Client: The target is the transferrin-binding protein B C-lobe/N-lobe beta-barrel domain-containing protein from Moraxella.

Target sequence: MPTTGTATYKGFATHVANGAISMPDANFTVDYGNKTVAGTIKAASGEVALAGTISGSQFSGSKNGVSTNGYFYGNNAAELGGTYKNTAGSVSGAYGAKK

Starting nanobody, numbered sequentially: QVQLQESGGGLVQPGGSLRLSCAASGLTSGISFMSWYRQAPGKERELVATTILGIHVTQYADSVKGRFTISRDNAKNTVSLQMNSLKPEDTAVYYCNLLLWEDIILFEYWGQGTQVTVSS

The two are predicted to dock like this:
């Protein structure tokens, strides 16, 4: 795991809302020094904002009622992936991205 | 070159089971998306199930939750769709889809499709 600097990751999510599954763009900004992950799932039904705190090679957190859990993969945290859901379970998904 | 080969379709009675397979060649290590779509006659293609290769994450359309399971085969580079409790409305051509990153470029690949028919 890097311990300083920032990176952007780009990828996709599998997004479930209103009984339908779609595959929107997913973008993440990671600050390794401050141990933060900020994500955006660009779903047609509305953007889903994700926020997490890094601990070791994993991250978790919540923002606007949407919780997320994820992990970094590969050499120098080349990729990240994880899941998200809102409290009601009406919006959920999984994402994968690389820098 | 990435290539997808589907198999496992066929005719089955309601309540029966089928297992579809999608063999992918030319994959590199890393995270990519492998999905099953289906298209019934006169309907739009719909996403049925997806998995993210490289991590253990799966998602399903509500219409198949609890009945279908997407998994990676022990043989590697093969993704399967176990379809249980099949219904006539599951009748469709099932397509394998792969989204793969190479050097920040996203590539999309489709299989040729396999017919699943659920009829008494």
């Amino acid at each position: 795991m890097p311990t300083t600097g920032t990176a952007t990751y780009k990828g996709f999510a599998t997004h479930v809302a209103n009984g339908a599954i779609s595959m929107p763009d997913a973008n993440f900004t990671v600050d390794y020094g401050n141990k933060t992950v900020a994500g955006t799932i660009k779903a047609a039904s509305g953007e889903v904002a994700l926020a997490g705190t890094i601990s070791g090679s994993q991250f978790s957190g919540s923002k606007n009622g949407v919780s997320t859990n994820g992990y970094f993969y590969g050499n120098n945290a080349a990729e990240l992936g994880g899941t998200y859901k809102n409290t009601a379970g009406s919006v959920s998904g999984a994402y994968g991205a690389k820098k | 070159q990435v290539q997808l080969q589907e198999s496992g379709g066929g005719l089955v009675q309601p309540g029966g089971s089928l297992r579809l397979s999608c063999a992918a060649s030319g994959l590199t290590s890393g995270i990519s998306f492998m999905s099953w779509y289906r298209q019934a006659p006169g309907k739009e293609r719909e996403l049925v199930a997806t998995t993210i290769l490289g991590i253990h994450v799966t998602q399903y359309a509500d219409s198949v939750k609890g009945r279908f399971t997407i998994s990676r085969d022990n043989a590697k580079n093969t993704v399967s769709l176990q379809m249980n409790s099949l219904k006539p409305e599951d009748t469709a051509v099932y397509y394998c889809n792969l989204l793969l990153w190479e050097d920040i470029i996203l590539f999309e690949y489709w299989g040729q499709g396999t017919q699943v028919t659920v009829s008494s």

Consultant: All structures and binding changes here are computed predictions, not measurements.

Client: The binder's Ile104, in CDR3, only grazes the target's Lys99. How does threonine in its place alter recognition?

Consultant: Predicted recognition worsens, so the starting design stays. Thr104 makes no lasting contact, and the binder's Ile31 loses its backbone hydrogen bond to the target's Glu79. Any link between these changes is unclear.

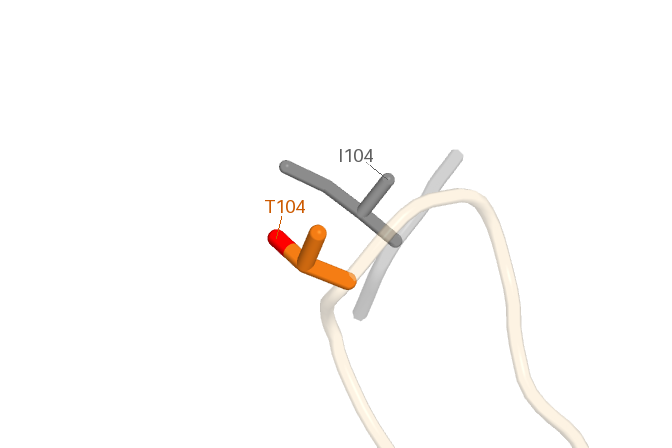
Threonine in place of Ile104, with the old binder overlaid on the new pose (old side chain gray, new orange, target residues blue, though none is near enough here). Only one of the repeated predictions is pictured each time, with dashes for its possible hydrogen bonds; some don't hold up in repeat predictions, and the text doesn't count them.

Client: Gly54, in CDR2, brushes the target's Tyr73. With arginine there, is binding preserved, improved or reduced?

Consultant: Preserved, in the prediction, and the mutation isn't kept. Arg54 forms a salt bridge with the target's Glu79, but the binder's Ile31 loses its hydrogen bond to that residue, perhaps cancelling the gain.

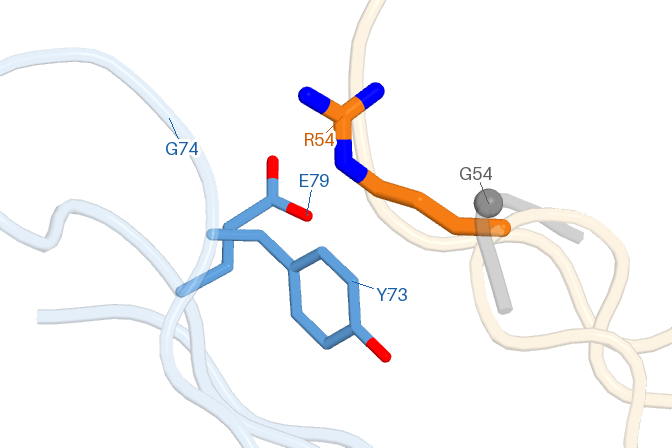
Arginine in place of Gly54, with target Tyr73, Gly74 and Glu79.

Client: Ile52, in CDR2, rests against the target's Ala94 and Tyr95. Is binding better with valine in its place?

Consultant: No, it's predicted to be worse, and the mutant can't be placed reliably on the target. Valine is a carbon smaller and may fit this patch less snugly.

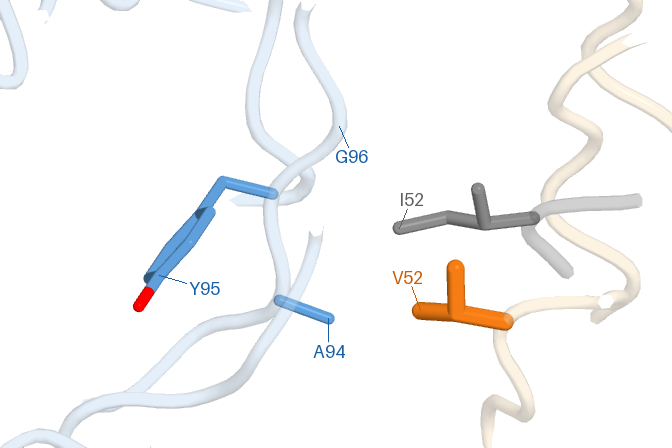
Valine in place of Ile52, with target Ala94, Tyr95 and Gly96.

Client: Leu100, in CDR3, has no consistent contact with the target. What does aspartate there do to recognition?

Consultant: Predicted recognition improves, making this the best design so far. Asp100 forms a salt bridge with the target's Lys98, which also gains backbone hydrogen bonds with the binder's Ile31 and Trp101. The charge pair probably anchors both loops.

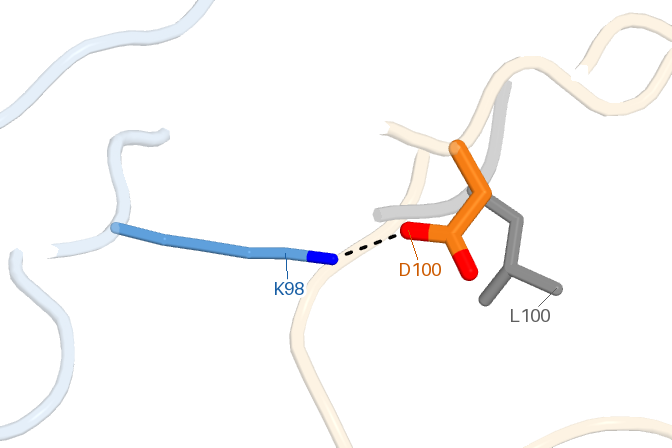
Aspartate in place of Leu100, with target Lys98.

Client: Gln59, in CDR2, lies against the target's Thr14, Val16 and Gly93. Does leucine in its place preserve, improve or reduce binding?

Consultant: It reduces predicted binding, so Gln59 stays. Leucine touches the same residues, although the binder's framework loses contact with the target's Gly19 and Ser22. Glutamine's polar tip may suit this spot better than pure hydrocarbon.

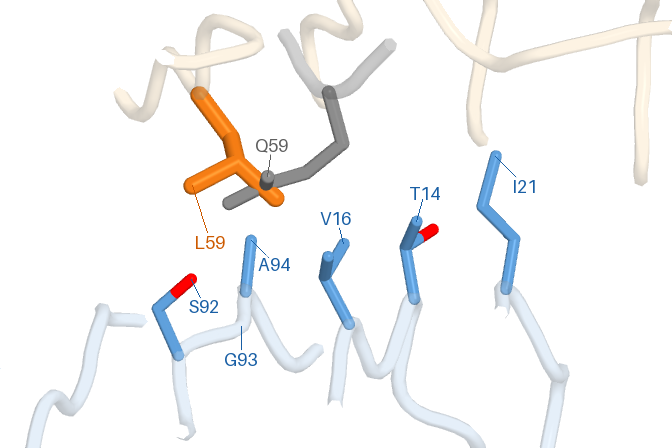
Leucine in place of Gln59, with target Thr14, Val16 and Gly93.

Client: Take valine in place of Gln59 and leucine in place of Trp101. That CDR3 tryptophan hydrogen-bonds to the target's Lys10 backbone and covers Gly11, Phe12 and Gly96 through Lys98. Is binding better?

Consultant: No, it's expected to be worse, and neither is kept. The binder shifts, Val59 moves to the target's Thr83 and Ala94, and Leu101 retains only Phe12. Losing the broad ring plausibly hurts, but either mutation could be responsible.

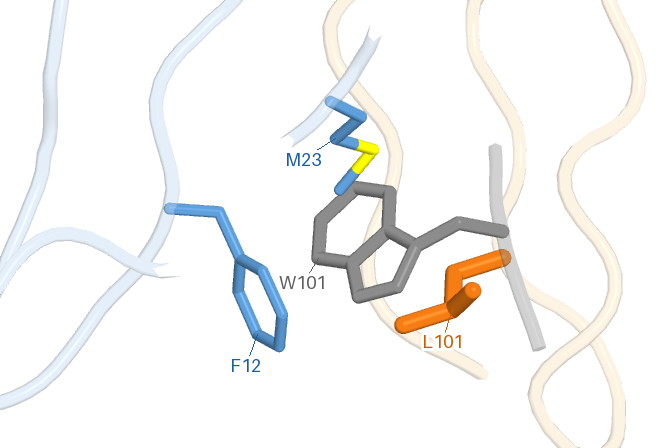
Leucine in place of Trp101, with target Phe12 and Met23 and the old binder overlaid on the new pose.

Client: With Asp100 present, Ile104 skims the target's Lys10. How does threonine at 104 alter recognition now?

Consultant: Predicted recognition is essentially unchanged, so the best design so far stands. Threonine skims Lys10 too. The earlier penalty evidently depends on the surrounding design.

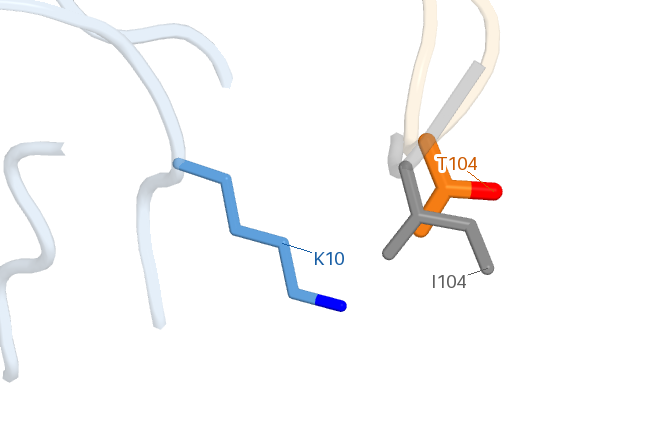
Threonine in place of Ile104, with target Lys10.

Client: Consider arginine in place of Gln59, beside the target's Thr14 and Val16, and tyrosine in place of CDR3's Asp103, which brushes the target's Lys10. Is binding preserved, improved or reduced?

Consultant: Greatly reduced, by prediction, so both are dropped. No dependable bound arrangement emerges. A long, charged arginine may not fit that uncharged patch, though the tyrosine could also be responsible.

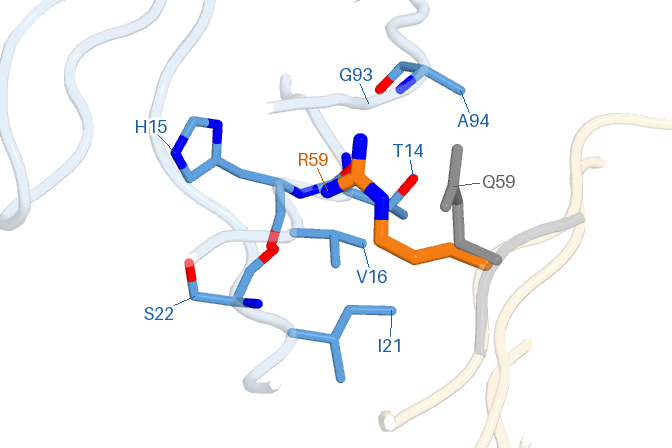
Arginine in place of Gln59, overlaid on the earlier pose, with target Thr14, Val16, Ile21 and Gly93.

Client: What about lysine in place of both Ser32 and Ile55? The CDR1 serine has no regular contact, while the CDR2 isoleucine meets the target's Tyr73 and Gly81. Is binding better?

Consultant: Better, yes, in the prediction, and this becomes the best design so far. Lys55 keeps those contacts, adds the target's Leu80 and forms a salt bridge with Glu79. The binder shifts, and its Ile31 trades backbone hydrogen bonds for contact with the target's Ala97 and Lys98. Lys32 makes no lasting contact, so the salt bridge is the likelier cause, though it isn't isolated.

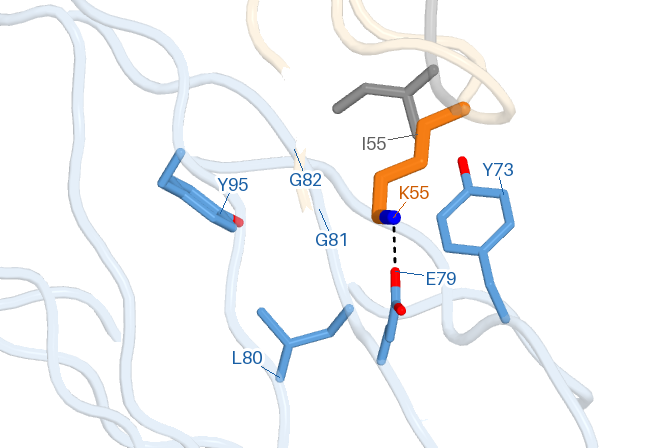
Lysine in place of Ile55, with target Tyr73, Glu79, Leu80 and Gly81.

Client: Leu99, in CDR3, sits against the target's Phe12 and Met23. How does threonine there alter recognition?

Consultant: Predicted recognition worsens, so Leu99 stays. Threonine keeps Met23 but loses Phe12, probably being too short and polar for this hydrophobic patch.

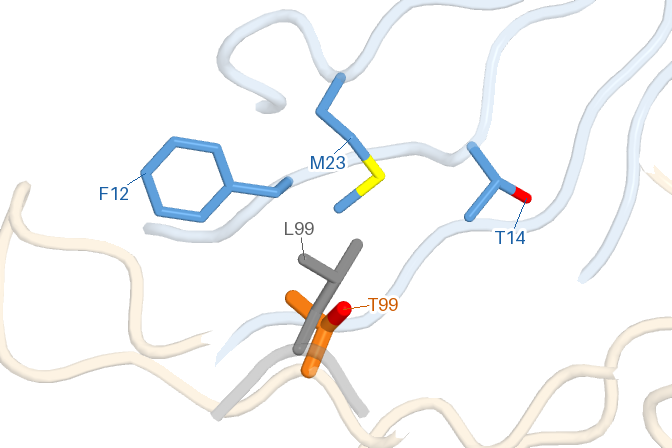
Threonine in place of Leu99, with target Phe12, Thr14 and Met23.

Client: Take valine in place of Ile52, which now just grazes the target's Tyr95 and Gly96, and tyrosine in place of CDR2's His56, which has a backbone hydrogen bond with the target's Tyr73. Is binding preserved, improved or reduced?

Consultant: Sharply reduced, as modelled, and neither carries forward. Tyr56 keeps the bond and leans on Tyr73, but Val52 only grazes Tyr95, and the binder's Lys55 loses the target's Leu80 and Gly81. Valine was unfavorable alone, so it may contribute here.

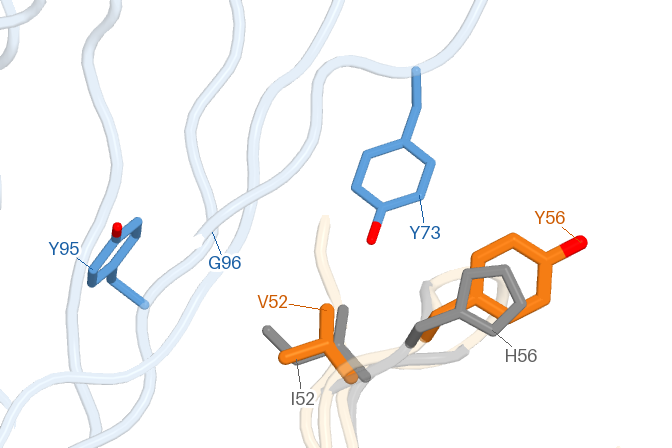
Tyrosine in place of His56 and valine in place of Ile52, with target Tyr73, Tyr95 and Gly96.

Client: Neither Ile104 nor Ile105, in CDR3, now holds any contact with the target. Is binding better with threonine in place of both?

Consultant: Not better; it's predicted to be about the same, so the isoleucines stay. The threonines also remain clear of the target, which probably explains the tolerance.

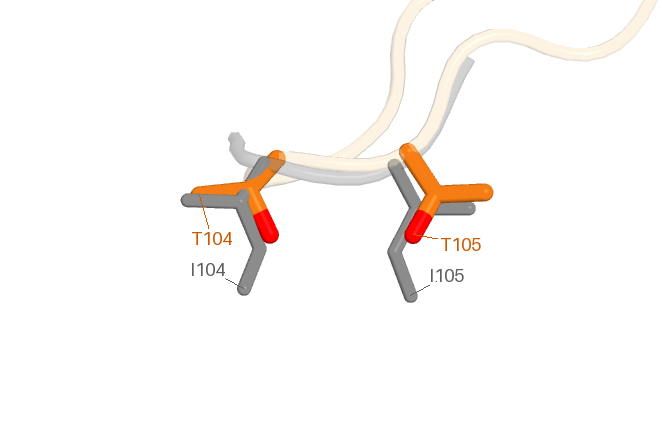
Threonines in place of Ile104 and Ile105, with no target residue near enough to draw.

Client: CDR1's Phe33 spans the target's Phe12, Thr14 and Ala94 through Gly96, and CDR3's Leu106 also touches Phe12. How do histidine in place of Phe33 and alanine in place of Leu106 alter recognition?

Consultant: Predicted recognition worsens greatly, and both are discarded. The mutant has no trustworthy placement. Both mutations probably strip hydrophobic cover from Phe12, but their shares can't be separated.

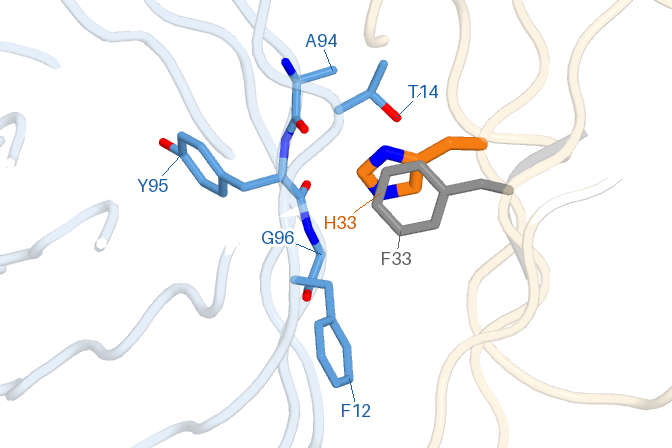
Histidine in place of Phe33, with target Phe12, Thr14, Ala94, Tyr95 and Gly96.

Client: Consider arginine in place of Gly54, which brushes the target's Tyr73, and isoleucine in place of Lys55, the current partner of the target's Glu79. Is binding preserved, improved or reduced?

Consultant: Improved, by prediction, giving a new best design so far. Arg54 takes over the salt bridge and lies against Tyr73, while Ile55 meets Tyr73 and Gly81. The binder shifts, and its Ile31 regains backbone hydrogen bonds with the target's Glu79 and Lys98. Arg54 alone made no difference in the starting design, so any benefit seems to depend on context, perhaps on Asp100 steadying the loops.

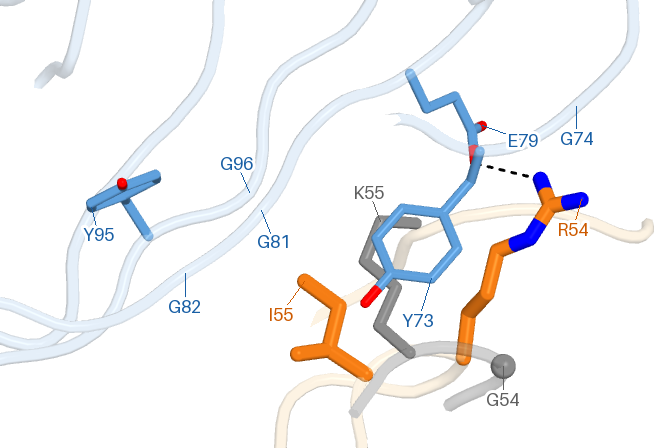
Isoleucine in place of Lys55 and arginine in place of Gly54, with target Tyr73, Glu79 and Gly81.

Client: CDR1's Ser35 lightly touches the target's Met23, as Asp103 does the target's Lys10. Is binding better with alanine in place of Ser35 and serine in place of Asp103?

Consultant: No, it's expected to be about the same, so neither is adopted. Both light contacts disappear, while the binder gains others with the target's Val16, Ile21 and Met23. Both positions look peripheral.

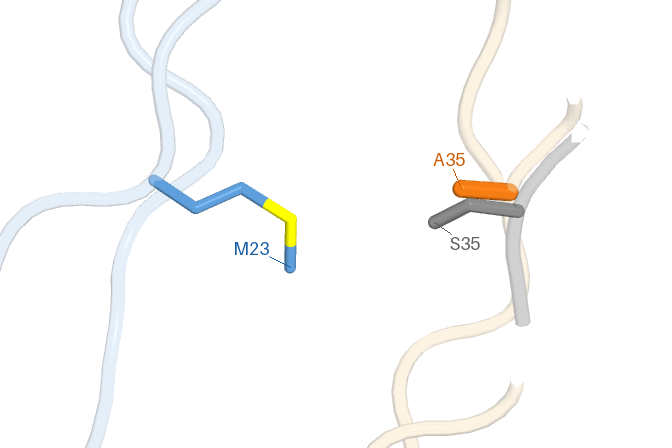
Alanine in place of Ser35, with target Met23.

Client: Besides its backbone bonds, CDR1's Ile31 nestles against the target's Glu79 and Gly96, while Ile52 rests on the target's Ala94 and Tyr95. How do glutamine in place of Ile31 and methionine in place of Ile52 alter recognition?

Consultant: Predicted recognition worsens greatly, so both isoleucines stay. Gln31 keeps the backbone bonds but loses the close fit, while Met52 retains its neighbours. Isoleucine's branched, nonpolar shape may matter at either position.

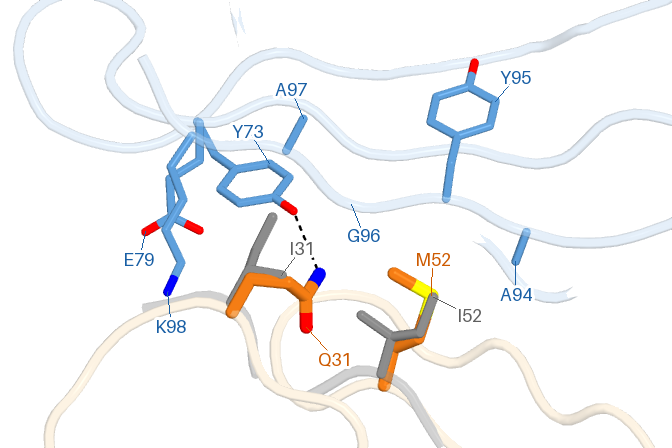
Glutamine in place of Ile31 and methionine in place of Ile52, with target Glu79, Ala94, Tyr95, Gly96 and Lys98.

Client: Which design is best overall?

Consultant: The one with lysine in place of Ser32, arginine in place of Gly54 and aspartate in place of Leu100. It is predicted to bind far better than the start, with a confidently modelled interface.

Its sequence: QVQLQESGGGLVQPGGSLRLSCAASGLTSGIKFMSWYRQAPGKERELVATTILRIHVTQYADSVKGRFTISRDNAKNTVSLQMNSLKPEDTAVYYCNLLDWEDIILFEYWGQGTQVTVSS

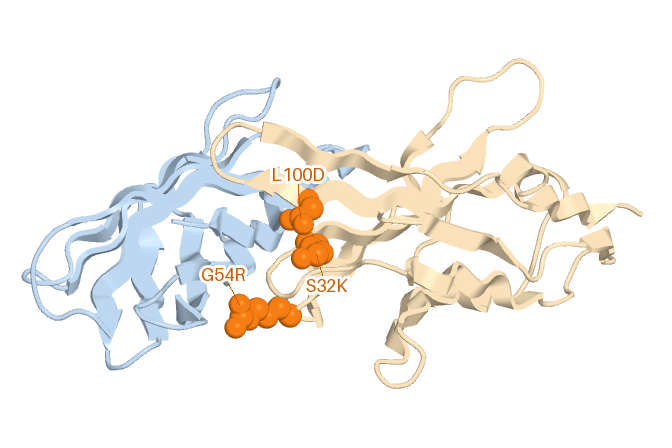
The whole complex, with the target pale blue, the binder pale orange and side chains that differ from the start as orange spheres.

Client: What does this target want from a binder?

Consultant: The predictions favor hydrophobic cover for its strands, flanked by complementary charges. The binder's Phe33, Leu99, Trp101 and Leu106 surround the target's Phe12, Ile52 fits Ala94 and Tyr95, and Ile55 meets Tyr73. An acid at binder position 100 pairs with the target's Lys98, and a base at 54 or 55 pairs with Glu79, while the binder's Ile31 makes backbone bonds to both target residues.

The predictions also favor keeping glutamine at 59 and isoleucine at 52, and avoiding smaller or more polar side chains around Phe12, though several were only changed in pairs. Binder positions 35 and 103 to 105 look more tolerant, depending on context. Lys32 has no demonstrated benefit of its own and sits near the like charge of the target's Lys98.